Q: What is the target, and where does the binder sit?

A: It is a DUF3127 domain-containing protein from Bacteroides gallinaceum. The site is mostly strands bearing aromatic and charged side chains, with adjoining loops.

Q: Here is the target sequence: MSFEIGGKIIAVLDKRNGISASTNTPWSVQQYVIETHEQYPKKLCFDVFGEDKINQFNIQIGEELTVYFDINAREYQGRWYNSFRAWKVERTTSQPSIPAQPVIDDEKDELDILFGSSEEEPPF
And the starting 93-residue minibinder: SEETFEDIFDDFYDLMENITNLFKEQGPTEETRRQAQQRYQQYVERANRFLEENLAELSSDELDDFDYQMAQFDIQFDLLMDQFAAELAAASS

Predicted structure:
């Protein structure tokens, strides 16, 4: 059974880092909050574990995503603590048959001007 | 008795209760925050030592689960410390 939630990312929390004792290599974890578009919106705080997955998923506040996650729970003295670990994200925007960006030539009002990625003189 | 990974993980929640009681009894002060941080560091060192002593008995999935659980504990400890830091700042204003 696959668990998934679709919505808008409303929070990106601070990334946390540590050292894996088993591999002596860093680990990273980052939490996010997604809000559904239902009549009564729901929020899920989920995490991404691993530097490579954090960078690969590249989740930004305001994005519309579908998050695929695993659930688990740990018991301590009759209390139950849930975890929600993401393993995949997809952008939920419908793909039109025509690109959403109408300008496809080197017309220079894109981020390429800001990065100076061409030999042309960027605006300062 | 023989310790298990479940015992080590349960000890984190005992620590969290311990720290909560410290703050209730002595207040969120610079000294009690320093003591809480030291106790958490000692817990992490003990948990990592237990992992190292049992490393040959664990699958790669179990090692990943341990690292993930330690990351979850880091989040939970920081949240507790942030809550007490906010209480201290509010009391000072």
């Amino acid at each position: 059974m696959s668990f998934e939630i679709g919505g808008k990312i409303i929070a990106v929390l601070d990334k946390r880092n540590g050292i894996s004792a088993s591999t002596n290599t860093p680990w990273s974890v980052q939490q996010y909050v997604i809000e559904t578009h239902e009549q009564y919106p729901k929020k899920l705080c989920f995490d991404v574990f691993g530097e490579d997955k954090i960078n690969q998923f590249n989740i930004q506040i305001g994005e519309e995503l579908t998050v695929y996650f695993d659930i688990n729970a740990r018991e301590y003295q009759g209390r139950w603590y849930n975890s929600f670990r993401a393993w995949k994200v997809e952008r939920t925007t419908s793909q039109p048959s025509i690109p959403a960006q109408p300008v496809i030539d080197d017309e220079k009002d894109e981020l390429d001007i800001l990065f100076g990625s061409s030999e042309e003189e960027p605006p300062f | 008795s023989e310790e298990t990974f479940e015992d080590i993980f349960d000890d984190f929640y005992d620590l969290m209760e311990n720290i909560t009681n410290l703050f209730k009894e002595q207040g969120p002060t610079e000294e009690t925050r320093r003591q809480a941080q030291q106790r958490y560091q000692q817990y992490v060192e003990r948990a990592n030592r237990f992992l190292e002593e049992n490393l040959a008995e664990l699958s790669s999935d179990e090692l990943d689960d341990f690292d993930y659980q330690m990351a979850q504990f880091d989040i939970q400890f920081d949240l507790l410390m942030d809550q007490f830091a906010a209480e201290l700042a509010a009391a000072s204003s």
How are mutations to this binder judged?

A: All structures and effects on binding are computed predictions, not measurements. Each candidate is compared with the working design, the best so far.

Q: Binder D14 hydrogen-bonds to target Y76, E17 pairs with target R79, and D74 rests on target W27. Do D14R, E17K and D74N compromise recognition?

A: No, predicted recognition is about the same, so the starting design stays. The new R14 and N74 only graze the target, while K17 hydrogen-bonds to target Q77. The original contacts seem replaceable.

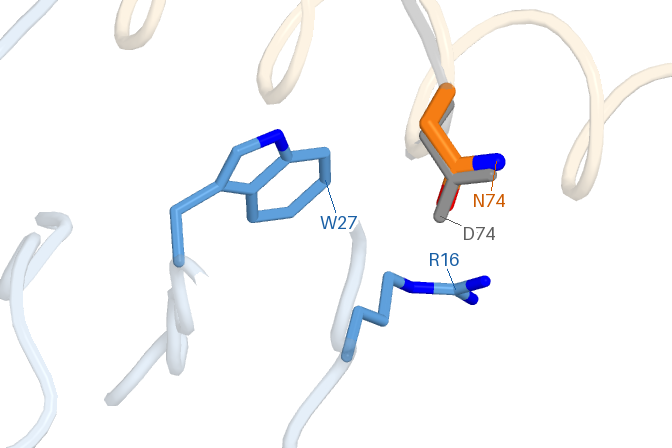
D74N beside target R16 and W27, with the old side chain gray, the new one orange and target residues blue. Throughout, dashed lines are the polar contacts of just the one model drawn; the discussion ignores those that don't recur across predictions.

Q: Binder D14 meets target Y76, F50 has no steady contact, and D67 hydrogen-bonds to target S20. How do D14P, F50W and D67L affect the bound state?

A: It is greatly destabilised in the model. The pose shifts, and hydrogen bonds to target Y76 and S20 disappear. Proline may disturb helix 1, and leucine cannot replace aspartate's polar contact.

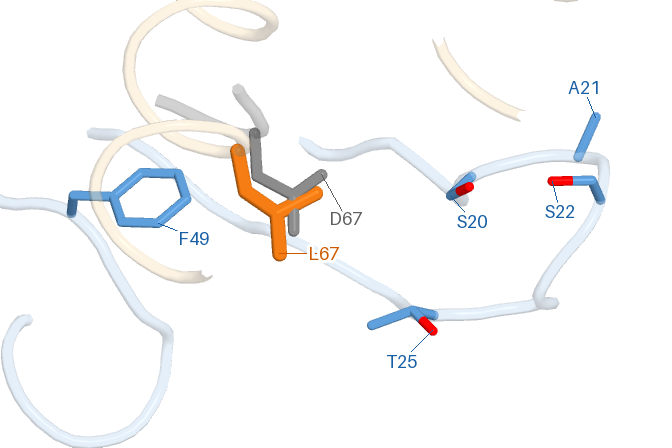
D67L near target S20, S22 and F49.

Q: On helix 3, Q72 hydrogen-bonds to target D47, D74 meets target W27, and D78 pairs with target R16. Is the Q72H, D74S, D78G candidate a stronger binder?

A: Yes, it is predicted stronger and becomes the working design. H72 keeps the bond to target D47, while binder S74 and G78 make only faint contact. Smaller side chains may let the helix settle better, despite the lost salt bridge.

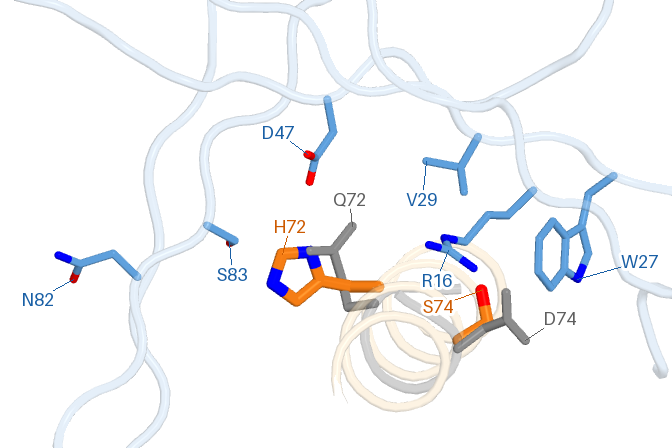
D74S and Q72H with target R16, W27 and D47.

Q: Binder L63 touches target S22, D67 meets target S20 and F49, and M70 grazes target W27. After L63R, D67H and M70L, does the binder attach better?

A: No, it is predicted to attach far less well. H67 keeps the bond to target S20, but binder R63 and L51 lose contact with that loop, which may explain the drop.

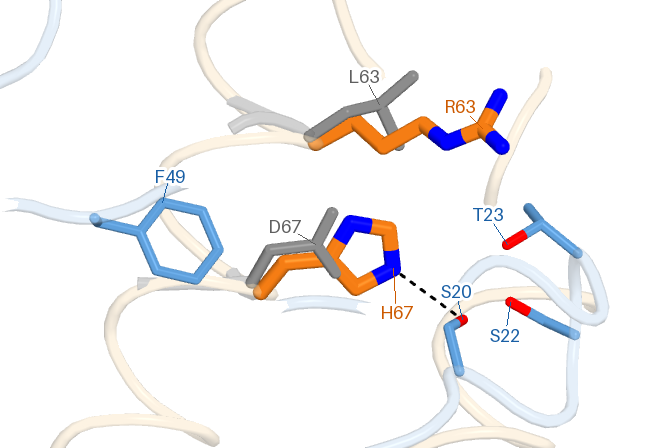
D67H and L63R near target S20, S22 and F49, with the old binder laid onto the new pose.

Q: Binder E6 and F9 engage target R74, and D64 pairs with target R85. Are E6Q, F9E and D64S likely to reinforce the interaction?

A: No, it is expected to be badly undermined. E9 pairs with target R74, but two earlier salt bridges vanish, as does the H72 bond to target D47. One new pair apparently cannot compensate.

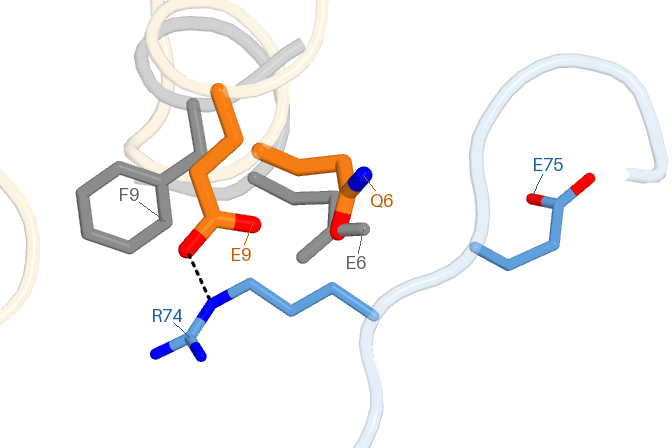
F9E and E6Q beside target R74 and E75.

Q: Binder F9, D10 and Y13 cover target R74, Y76 and Y81, while Y68 hydrogen-bonds to target D47. Do F9V, D10M, Y13H and Y68F compromise recognition?

A: Yes, severely in the prediction. Much of the packing survives, but the pose shifts. Losing the Y68 hydroxyl and the D10 salt bridge to target R74 may both matter.

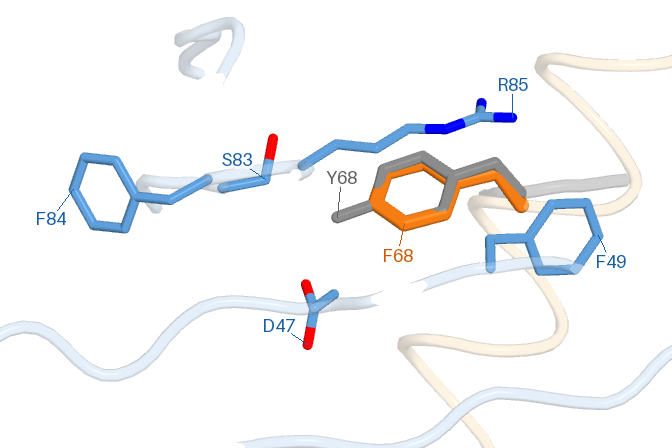
Y68F among target D47, F49 and R85.

Q: Binder Y13 lies against target Y76 and Y81, H72 bonds to target D47, and G78 grazes target R16. What do Y13M, H72N and G78D do to the bound state?

A: The modelled complex is destabilised. M13 keeps its partners and D78 regains the salt bridge to target R16, but N72 hardly reaches target D47, a plausible cost.

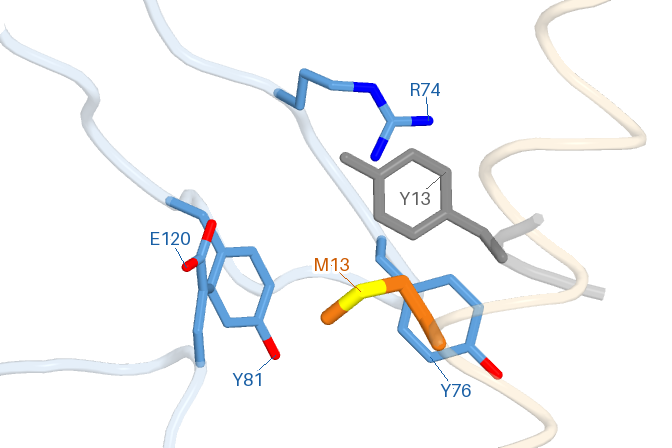
Y13M near target R74, Y76 and Y81.

Q: Binder A71 sits on target W27, V29 and F49, S74 and L79 skim target R16, and Q41 has no steady partner. Do Q41S, A71G, S74A and L79N make a stronger binder?

A: Yes, predicted binding is stronger, and this becomes the working design. Binder G71 makes only light contact, A74 rests on target W27, and N79 hydrogen-bonds to target R16. A flatter helix face may suit these bulky aromatics, though no mutation is isolated.

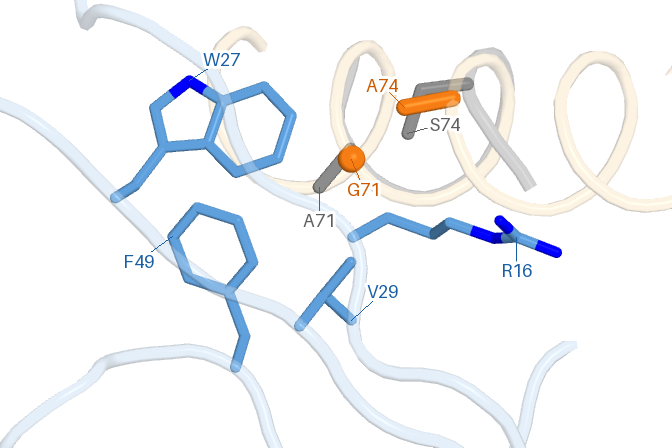
A71G and S74A facing target R16, W27, V29 and F49.

Q: Binder L63 touches target S22, D67 bonds to target S20, and G71 skims the aromatic patch. Is attachment better after L63I, D67L and G71A?

A: No, predicted attachment is far worse, with no reliable pose. D67L again accompanies a large loss, suggesting that this position needs a polar group.

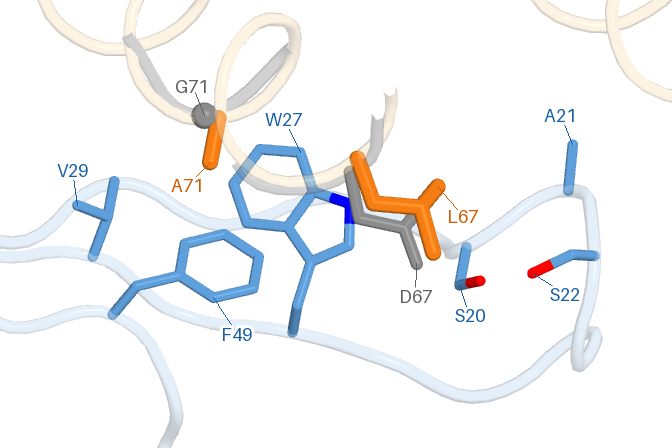
D67L and G71A near target S20, W27 and F49, laid onto the earlier design's pose.

Q: Binder E52 grazes target A21, with D67 and G71 as before. Are E52A, D67E and G71A likely to reinforce the interaction?

A: No, it is predicted to stay much the same, so they are not kept. E67 bonds to target S20 and S22, and A71 contacts the aromatic patch. Binder L51 loses its loop contacts, perhaps offsetting those gains.

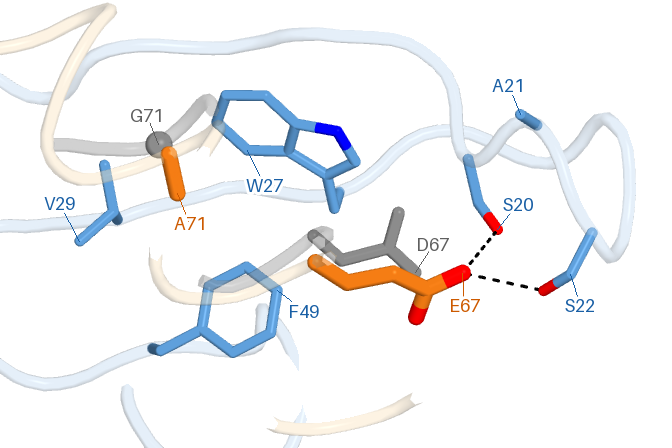
D67E and G71A with target S20, S22, W27 and F49.

Q: Binder L51 rests on target A21 and S22, G71 skims the aromatics, and N79 bonds to target R16. Do L51M, G71N and N79S compromise recognition?

A: Yes, predicted recognition falls sharply, and the binder's placement is uncertain. Asparagine may be too large or polar for position 71.

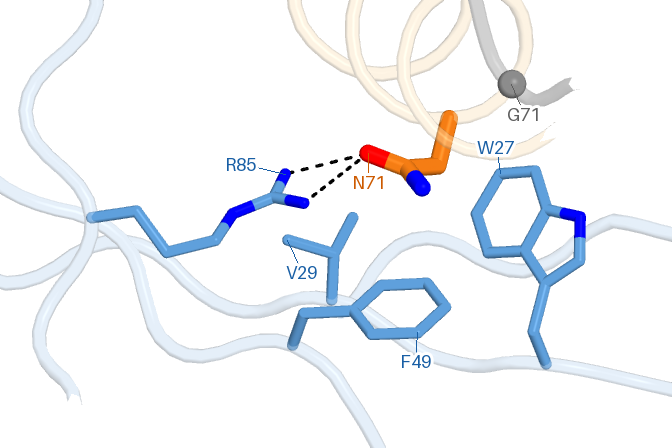
G71N beside target W27, V29 and F49.

Q: Binder N48 and L55 touch target A21 and S22 respectively, while Y68 and H72 bond to target D47. How do N48E, L55T, Y68F and H72F affect the bound state?

A: It is predicted to be heavily destabilised, without a dependable pose. Neither phenylalanine can hydrogen-bond to target D47, a likely contributor.

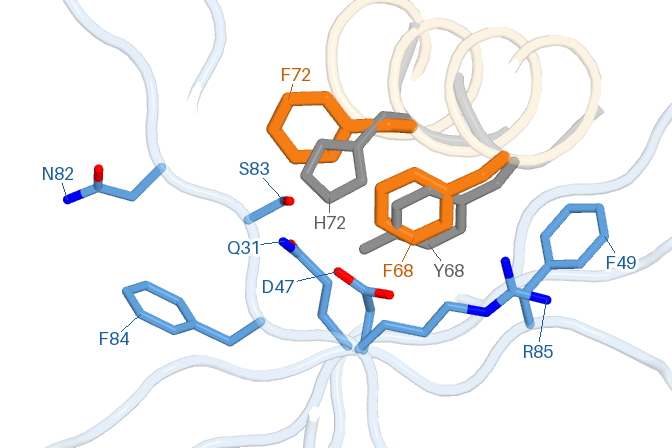
Y68F and H72F around target D47, F49 and S83, laid onto the earlier design's pose.

Q: Binder I75 contacts target R16, V29 and Q31, whereas binder Q76 and A86 lack steady partners. Is the I75A, Q76I, A86R candidate stronger?

A: No, it is computed to bind far more weakly. No trustworthy pose emerges, so contacts cannot say which mutation is responsible.

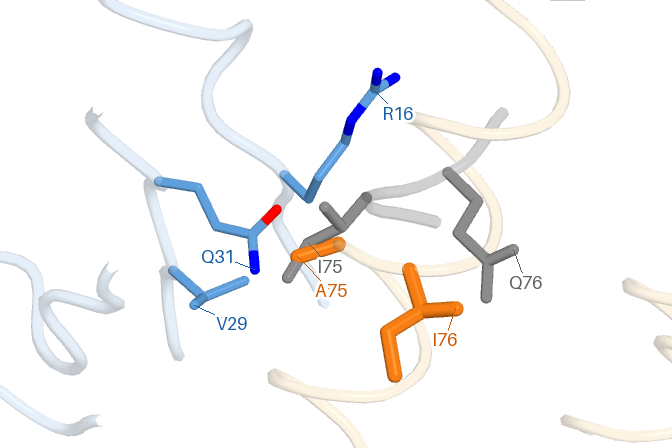
I75A and Q76I near target R16, V29 and Q31.

Q: Binder D10, D67, M70 and H72 meet target Y76, S20, W27 and D47 respectively, M70 only faintly. Does the binder attach better after D10I, D67N, M70W and H72R?

A: No, far less well in the model. R72 forms a salt bridge with target D47, but the pose shifts and contacts with target S20, A21 and S22 are lost. Loosening that loop may outweigh the new pair.

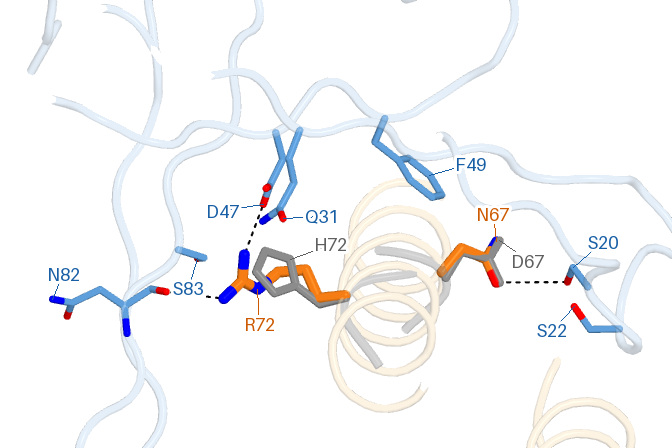
H72R and D67N with target S20, D47, F49 and N82.

Q: Binder E17 grazes target Y76, G78 grazes target R16, and Y68 nestles among target D47, F49, S83 and R85. Might E17N, Y68W and G78S reinforce the interaction?

A: No, it is predicted to be greatly undermined, leaving the pose unresolved. Tryptophan may not reproduce tyrosine's fit and hydrogen bond.

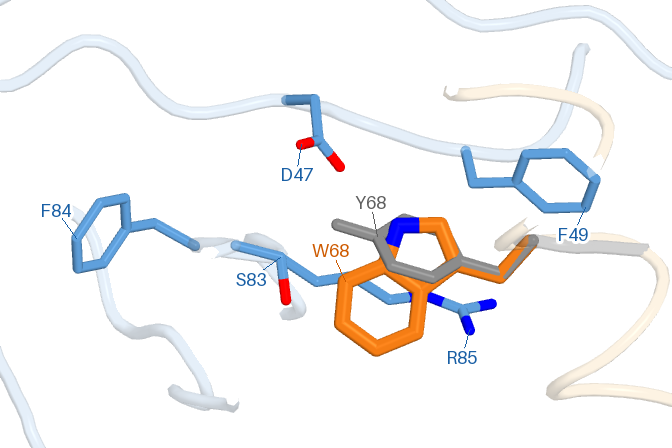
Y68W among target D47, F49 and R85, laid onto the earlier design's pose.

Q: Binder E6 pairs with target R74, while G71 and I75 face target V29 and its neighbours. Do E6Y, G71I and I75D compromise recognition?

A: Yes, drastically in the prediction, with no credible pose. A removed salt bridge, crowding at 71 and a charge beside target V29 could each contribute.

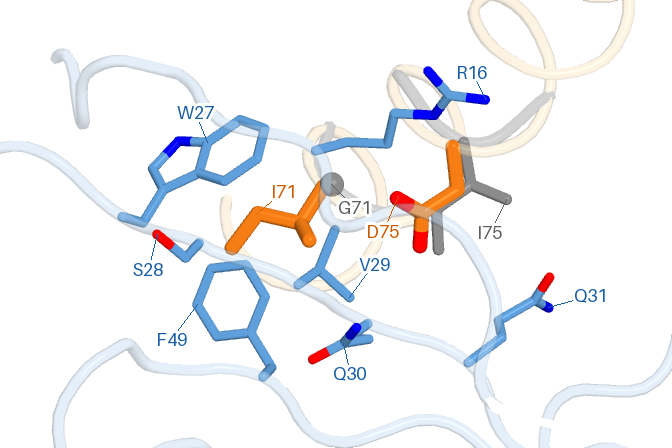
I75D and G71I near target W27, V29 and Q31, laid onto the earlier design's pose.

Q: Binder D10 touches target Y76, A74 target W27, and I75 target R16, V29 and Q31. What is the impact of D10E, A74L and I75K on the bound state?

A: It is strongly destabilised in the model, and no pose is reliable. Leucine may crowd target W27, and lysine may repel target R16.

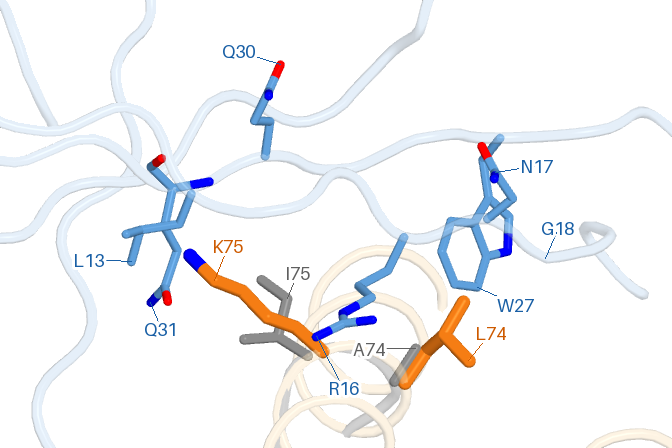
I75K and A74L beside target R16, W27 and Q31, laid onto the earlier design's pose.

Q: Binder F9 and Y13 cover target R74, Y76 and Y81, and Y68 bonds to target D47. Do F9Y, Y13W and Y68R give a stronger binder?

A: No, predicted binding is far weaker, with uncertain placement. Every candidate replacing Y68 fares poorly, suggesting that its ring and hydroxyl matter, though other mutations always come along.

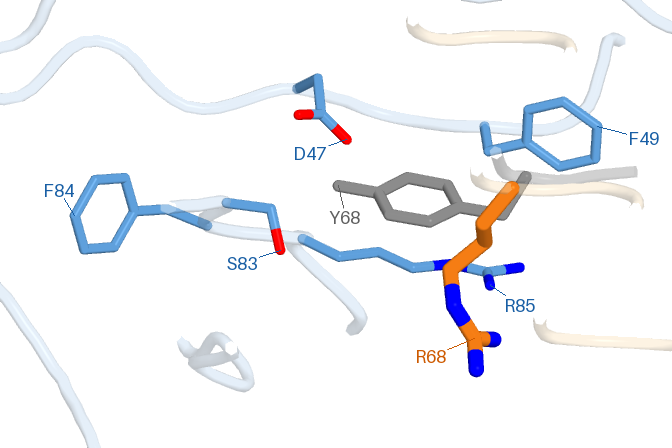
Y68R near target D47, F49 and R85, laid onto the earlier design's pose.

Q: Binder Q37 has no steady contact, L63 touches target S22, and I75 meets target R16, V29 and Q31. Is attachment better after Q37K, L63I and I75A?

A: Yes, predicted attachment improves, making this the working design. Binder K37 has no steady partner and I63 grazes target S22. A75 rests on target Q31, which gains a hydrogen bond from binder N79, perhaps because alanine leaves room. The earlier loss with I75A therefore probably involves its companion mutations.

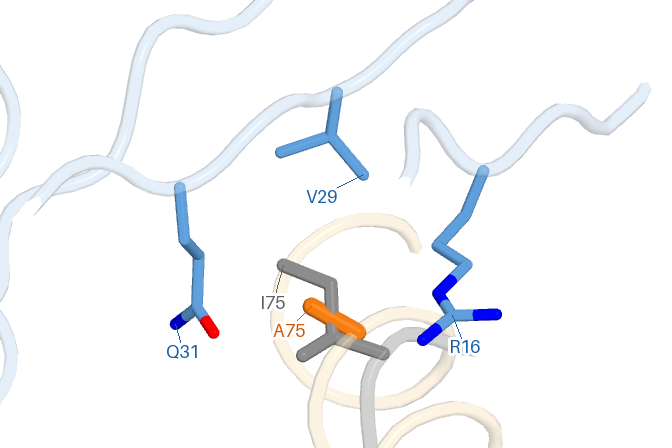
I75A facing target R16, V29 and Q31.

Q: Which design is best overall?

A: That one, predicted to bind far better than the start. It carries Q37K, Q41S, L63I, A71G, Q72H, D74A, I75A, D78G and L79N.
Its sequence is: SEETFEDIFDDFYDLMENITNLFKEQGPTEETRRQAKQRYSQYVERANRFLEENLAELSSDEIDDFDYQMGHFAAQFGNLMDQFAAELAAASS

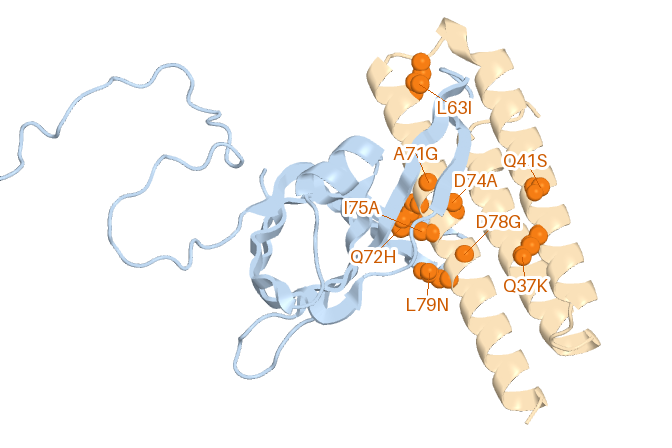
The final complex, with the target pale blue, the binder pale orange and side chains differing from the start as orange spheres.

Q: What does this target want from a binder?

A: The predictions favor small residues at binder positions 71, 74, 75 and 78, where helix 3 crosses target W27, V29, Q31 and R16. Around them, they favor polar anchors: Y68 and H72 for target D47, an acid at 67 for target S20, D64 for target R85, and N79 for target R16 and Q31.

On helix 1, acidic E6 and D10 and aromatic F9 and Y13 cover target R74, Y76 and Y81. On helix 2, L51 and L55 hold the target's loop around S22.

Since mutations come in groups, individual roles remain inferences. Still, the predictions argue against bulk at 71 or 74, charge at 75, leucine at 67, and replacing Y68.